The target is a DUF4367 domain-containing protein from Gammaproteobacteria, or possibly one domain of it. Its site is a surface of β-strands and adjoining loops, with both aromatic and charged side chains.

Target sequence: MYIFKLESKYRFMPILILLLAMSIISPSTYASSIEQWSTETEIDDFTDEKRVFSYINSETGRKGSFIYVGCFPGKTFELRISTGRYIGDKELYLRNVRYRIDKDEAKATTMSPTNKRFVYSNDKSSNFLYGLMNGSSTVLVELTSYDYDTSKSRFSLKGSTKAVQAVLDACN

Starting binder, a 79-residue minibinder: MELTDEEIVDKVLDIIFDVDDDDEAFEKVRELLEELLEENPDGDSREFLEALLQGAEAGNTAFFERVILYYFIMIFSRR

All structures and effects on binding are a model's estimates, not measurements. Each trial mutates the parent, the best binder so far.

Trial 1 changes F to R at position 76 and S to R at position 77, in a binder loop; the starting design has no reliable pose from which to read contacts. The predicted effect on binding is strongly positive, and this variant becomes the parent. R76 grazes target R80, and R77 lies against target R51 despite their like charges. These contacts do not explain the gain.

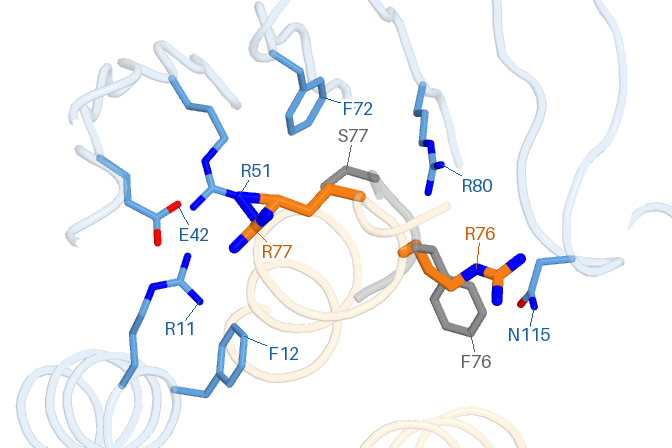
F to R at position 76 and S to R at position 77 (old side chains gray, new orange), with target R51, F72 and R80 in blue. Each close-up shows one of several predicted models, with close polar atoms joined by dashes; only those that persist from model to model count as bonds in the text.

Trial 2 changes Y to V at position 70 and Y to F at position 71, in helix 4. Y70 has no stable contact; Y71 hydrogen-bonds to target N115 and packs against N115 and F118. Against the parent, the variant loses heavily on predicted affinity. F71 keeps only F118, and the binder shifts, losing backbone hydrogen bonds to target R62. The missing hydroxyl may contribute.

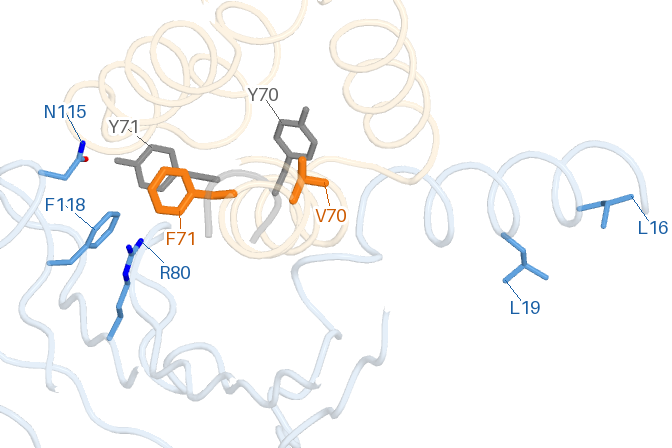
Y to V at position 70 and Y to F at position 71, with target N115 and F118.

Trial 3 changes L to V at position 13, in helix 1, and I to D at position 73, in helix 4. The original residues rest on target R117 and F53, respectively. In modelled binding, this is a large step backward. V13 still meets R117 and D73 pairs with target R51, but the pose moves and binder D10 releases R117. The new salt bridge apparently cannot repay those losses.

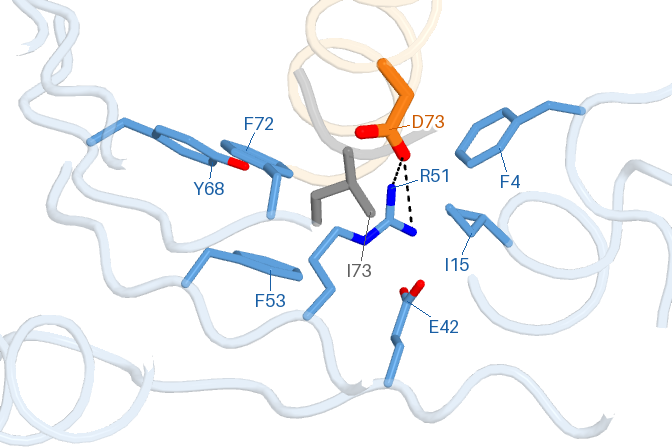
I to D at position 73, with target E42, R51 and F53.

Trial 4 changes Y to H at position 71, which contacts target N115 and F118, and R to S at position 77, beside target R51. The variant is expected to bind far worse than the parent. No dependable pose emerges. Histidine may be too short to replace tyrosine, though the mutations cannot be separated.

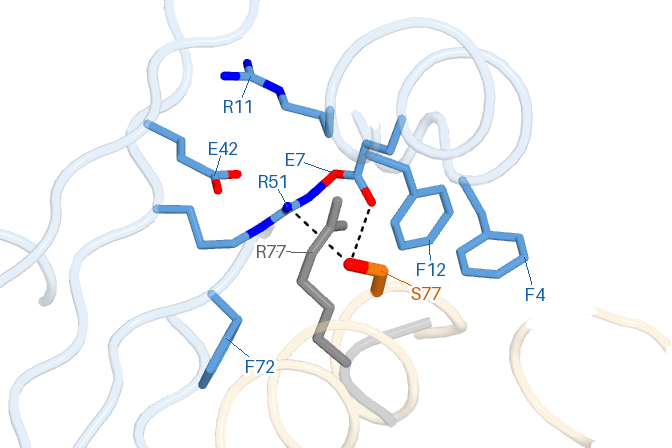
R to S at position 77, with target E42, R51 and F72.

Trial 5 changes F to Q at position 17 and R to W at position 77. F17, in helix 1, packs against target G84, R85, Y86 and R117, its backbone bonding to R62; R77 adjoins target R51. The computed effect on binding is strongly negative. The placement becomes uncertain, perhaps because glutamine cannot cover the ring's broad footprint.

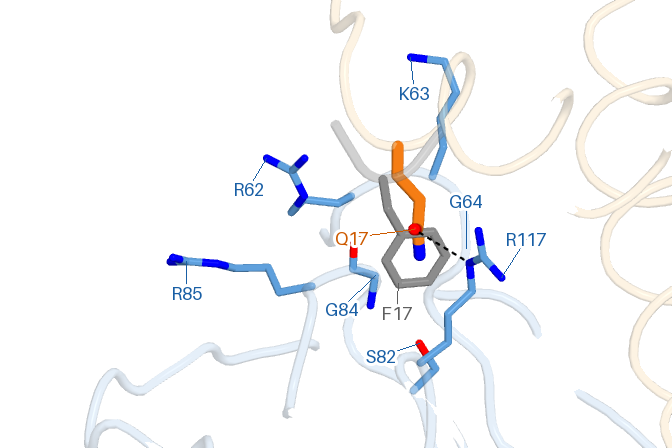
F to Q at position 17, with target R62, G84, R85 and R117.

Trial 6 changes F to Y at position 64, which leans on target K63 from helix 4, and R to S at position 77, next to target R51. The variant falls far behind the parent in predicted affinity. It has no reliable pose, and the cause is unclear.

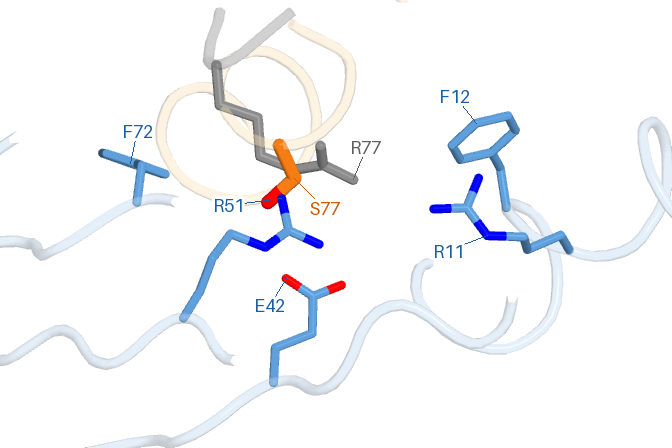
R to S at position 77, overlaid on the parent's pose, with target R51 and F72.

Trial 7 changes I to K at position 73, which rests on target F53, and R to S at position 77, which rests on target R51. In predicted binding, this is an improvement, and both mutations carry forward. K73 retains F53 and forms salt bridges with target E40 and E42, while S77 only brushes R51. Lysine plausibly suits this spot by combining a greasy stem with a positive tip. Serine at 77 is evidently tolerated here, which casts suspicion on its partner mutations in trials 4 and 6.

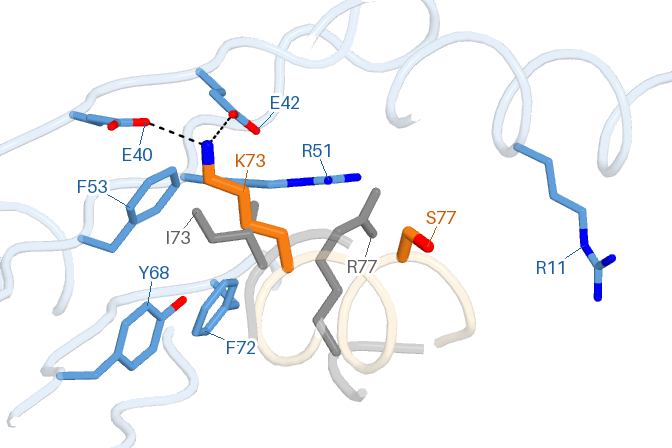
I to K at position 73 and R to S at position 77, with target E40, E42, R51 and F53.

Trial 8 changes L to R at position 69 and Y to L at position 71. L69 sits against target Y55, F66 and Y68, and Y71 against target N115 and F118. Relative to the parent, the model suggests much weaker binding. No pose is trustworthy. Placing a charge among aromatic rings and removing the tyrosine could each be costly.

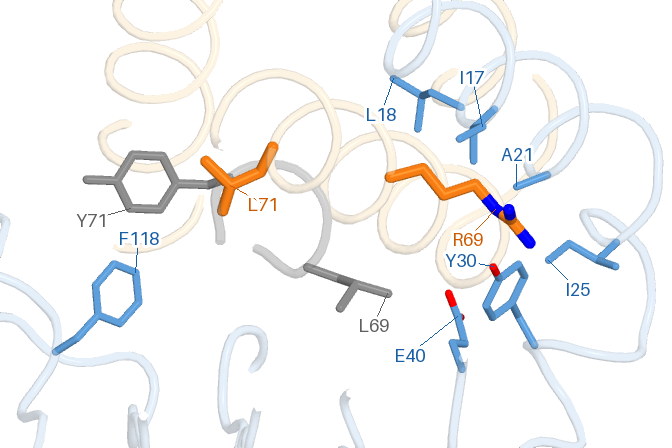
L to R at position 69 and Y to L at position 71, overlaid on the parent's pose, with target E40 and F118.

Trial 9 changes D to Q at position 5 and D to S at position 10, in helix 1. D5 grazes target R11; D10 holds target R117 by a salt bridge and a backbone hydrogen bond. The predicted effect is strongly negative. Q5 has no stable partner, S10 scarcely reaches R117, and the shifted helix loses bonds to target Y86 and R62. The charge of D10 probably helps anchor it.

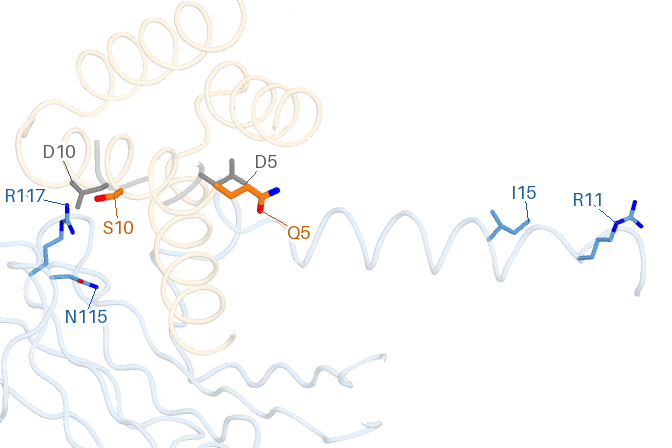
D to Q at position 5 and D to S at position 10, with target R11 and R117.

Trial 10 changes I to Y at position 16 and F to R at position 17. Both bond to target R62 through the backbone; I16 touches target K63, and F17 covers target G84 to Y86 and R117. The variant loses badly on computed affinity. Y16 keeps only K63, and in the shifted pose binder R17 gives up G84 to Y86 and lies near target R117, which likely repels it.

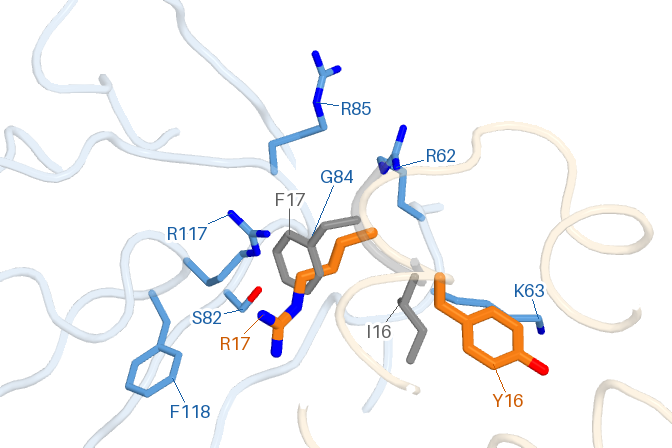
I to Y at position 16 and F to R at position 17, with target R62, K63 and R117.

Trial 11 changes L to Y at position 13, against target R117, and K to F at position 73, against target E40, E42 and F53. For modelled binding, this is a major setback. The pose is unresolved. Phenylalanine cannot form salt bridges, and tyrosine may crowd R117.

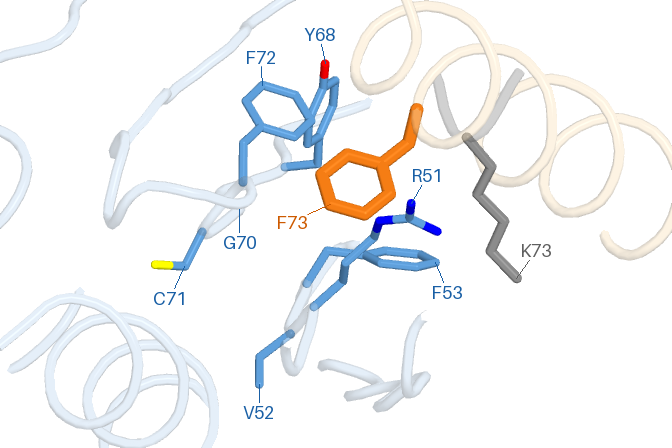
K to F at position 73, with target R51, F53 and Y68.

Trial 12 changes E to A at position 47, in helix 3, and R to L at position 66, in helix 4. E47 skims target I15, and R66 pairs with target E40. The variant is expected to bind better and becomes the parent. Neither new residue makes a lasting contact, but the binder repositions: F17 gains target F118, Y71 hydrogen-bonds to target R80, and binder F72 makes a backbone bond to target R51, while some packing on target F66 is lost. The benefit appears indirect.

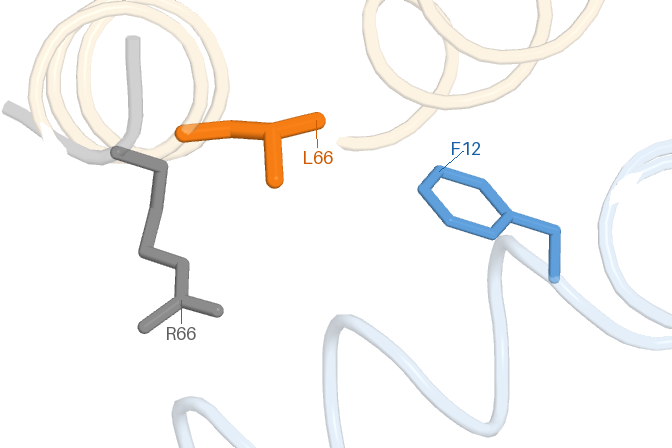
R to L at position 66, with the earlier binder overlaid on the new pose and target F12 shown.

Trial 13 changes I to D at position 16, which contacts target R62 and K63, and S to V at position 77, which touches target F72. The modelled effect on binding is sharply negative. D16 pairs with K63 and V77 adds target T76, but the binder moves and D14 loses its hydrogen bonds to target Y86. The local gains seem not to offset that disruption.

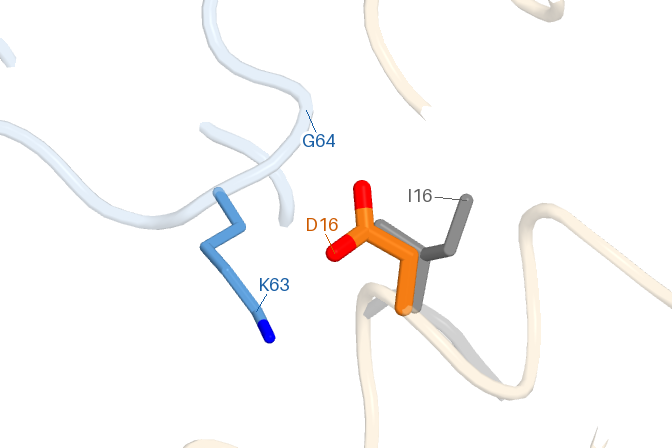
I to D at position 16, with the earlier binder overlaid on the new pose and target K63 and G64 shown.

Trial 14 changes D to E at position 14 and A to D at position 62. D14 hydrogen-bonds to target Y86 and pairs with K116 and R117; A62 has no steady partner. The variant trails the parent widely on predicted affinity. No reliable pose remains. Glutamate keeps the charge but may be too long, or D62 may be responsible.

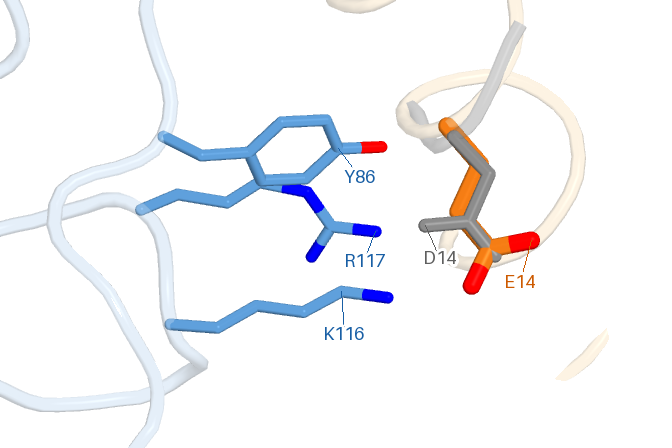
D to E at position 14, overlaid on the parent's pose, with target Y86, K116 and R117.

Trial 15 changes K to Q at position 73, which contacts target E42, R51 and F53, and R to K at position 76, which grazes target F72. In computed binding, this is a large step backward. Q73 keeps F53 and K76 takes over the E42 salt bridge, but the pose shifts and binder R78 loses target E78. Where the positive charge sits appears to matter.

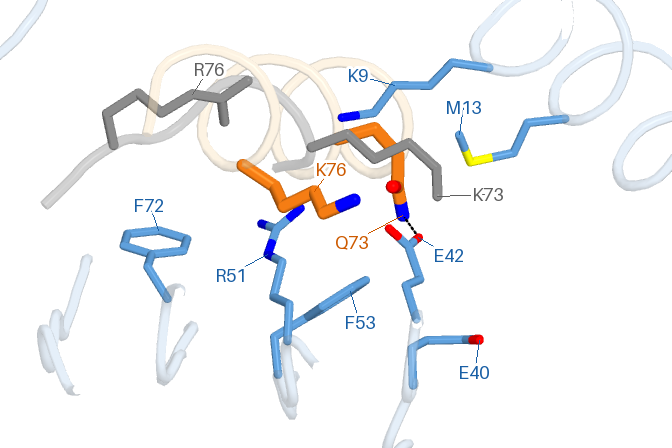
K to Q at position 73 and R to K at position 76, with target E42, R51, F53 and F72.

Trial 16 changes Q to V at position 54 and E to G at position 57, helix 3 residues without stable target contacts. The variant is expected to bind about as well as the parent, which is retained. V54 merely brushes target M22 and G57 has no steady partner, consistent with both lying outside the main interface.

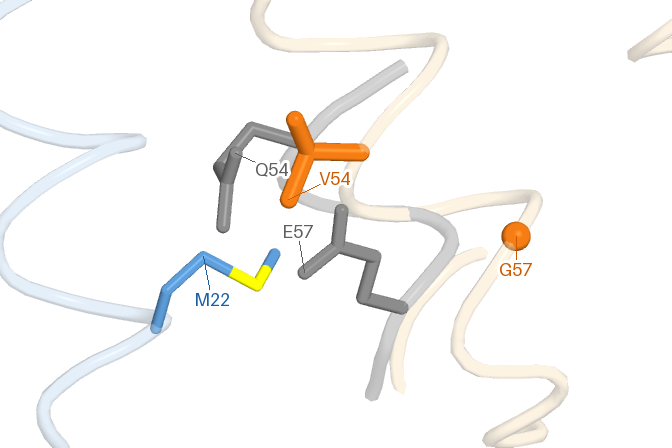
Q to V at position 54 and E to G at position 57, with the earlier binder overlaid on the new pose and target M22 shown.

Trial 17 changes F to I at position 17, which spans target G84 to Y86, R117 and F118, and D to S at position 18, which hydrogen-bonds to target Y86. The predicted effect is negative. In a shifted pose, I17 loses R117 and F118, and S18 touches Y86 without the hydrogen bond. Isoleucine seems only a partial substitute for the ring.

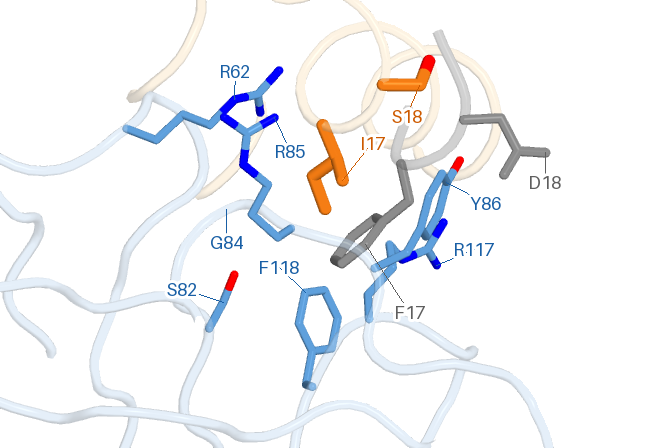
F to I at position 17 and D to S at position 18, with target Y86, R117 and F118.

Trial 18 changes F to V at position 17, on that same patch, and S to R at position 77, on target F72. The variant loses heavily on predicted affinity. V17 gives up target G84 and F118, R77 finds no stable partner, and binder D10, L13 and D14 lose contacts as the pose shifts. Valine is probably too small.

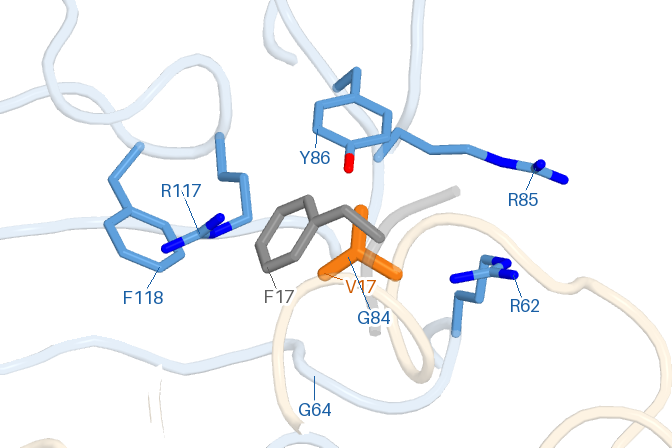
F to V at position 17, with target G84, Y86, R117 and F118.

The best design overall comes from trial 12. It carries A47, L66, K73 and R76, adopts a confident pose, and is predicted to bind far better than the start.

Final sequence: MELTDEEIVDKVLDIIFDVDDDDEAFEKVRELLEELLEENPDGDSRAFLEALLQGAEAGNTAFFELVILYYFKMIRSRR

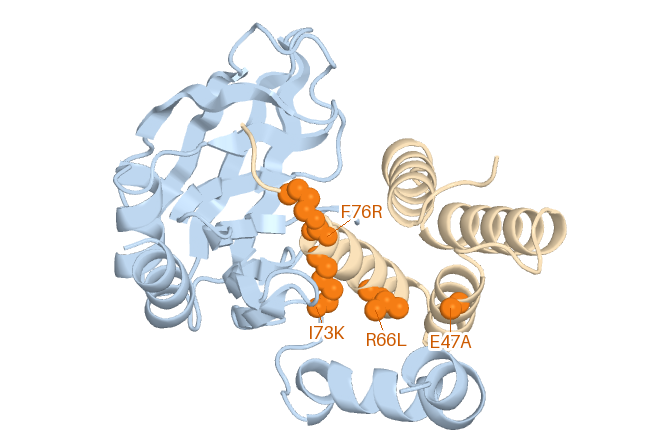
The final complex, with the target pale blue, the binder pale orange and side chains that differ from the start as orange spheres.

The predictions favor a binder that grips two regions, although paired mutations leave individual contributions uncertain. Against the target's basic loops, they favor aspartates at binder positions 10, 14 and 18, facing R117, K116 and Y86, with D20 and D22 pairing with target R62, R85 and K63. Between them, L13 and I16 supply aliphatic packing, and position 17 is best served by phenylalanine.

Along the strands, they favor hydrophobic I68, L69, F72 and I75 on the binder against target F53, Y55, F66 and Y68. Tyrosine suits position 71, hydrogen-bonding to target R80 and packing on F118. Lysine suits position 73, crossing target F53 to reach E42, and binder R78 pairs with target E78.

The predictions argue against shrinking or charging F17, replacing Y71, putting a charge at 69, removing the positive charge at 73, or disturbing the helix 1 aspartates. A new salt bridge is no assurance of better predicted binding when it displaces these contacts.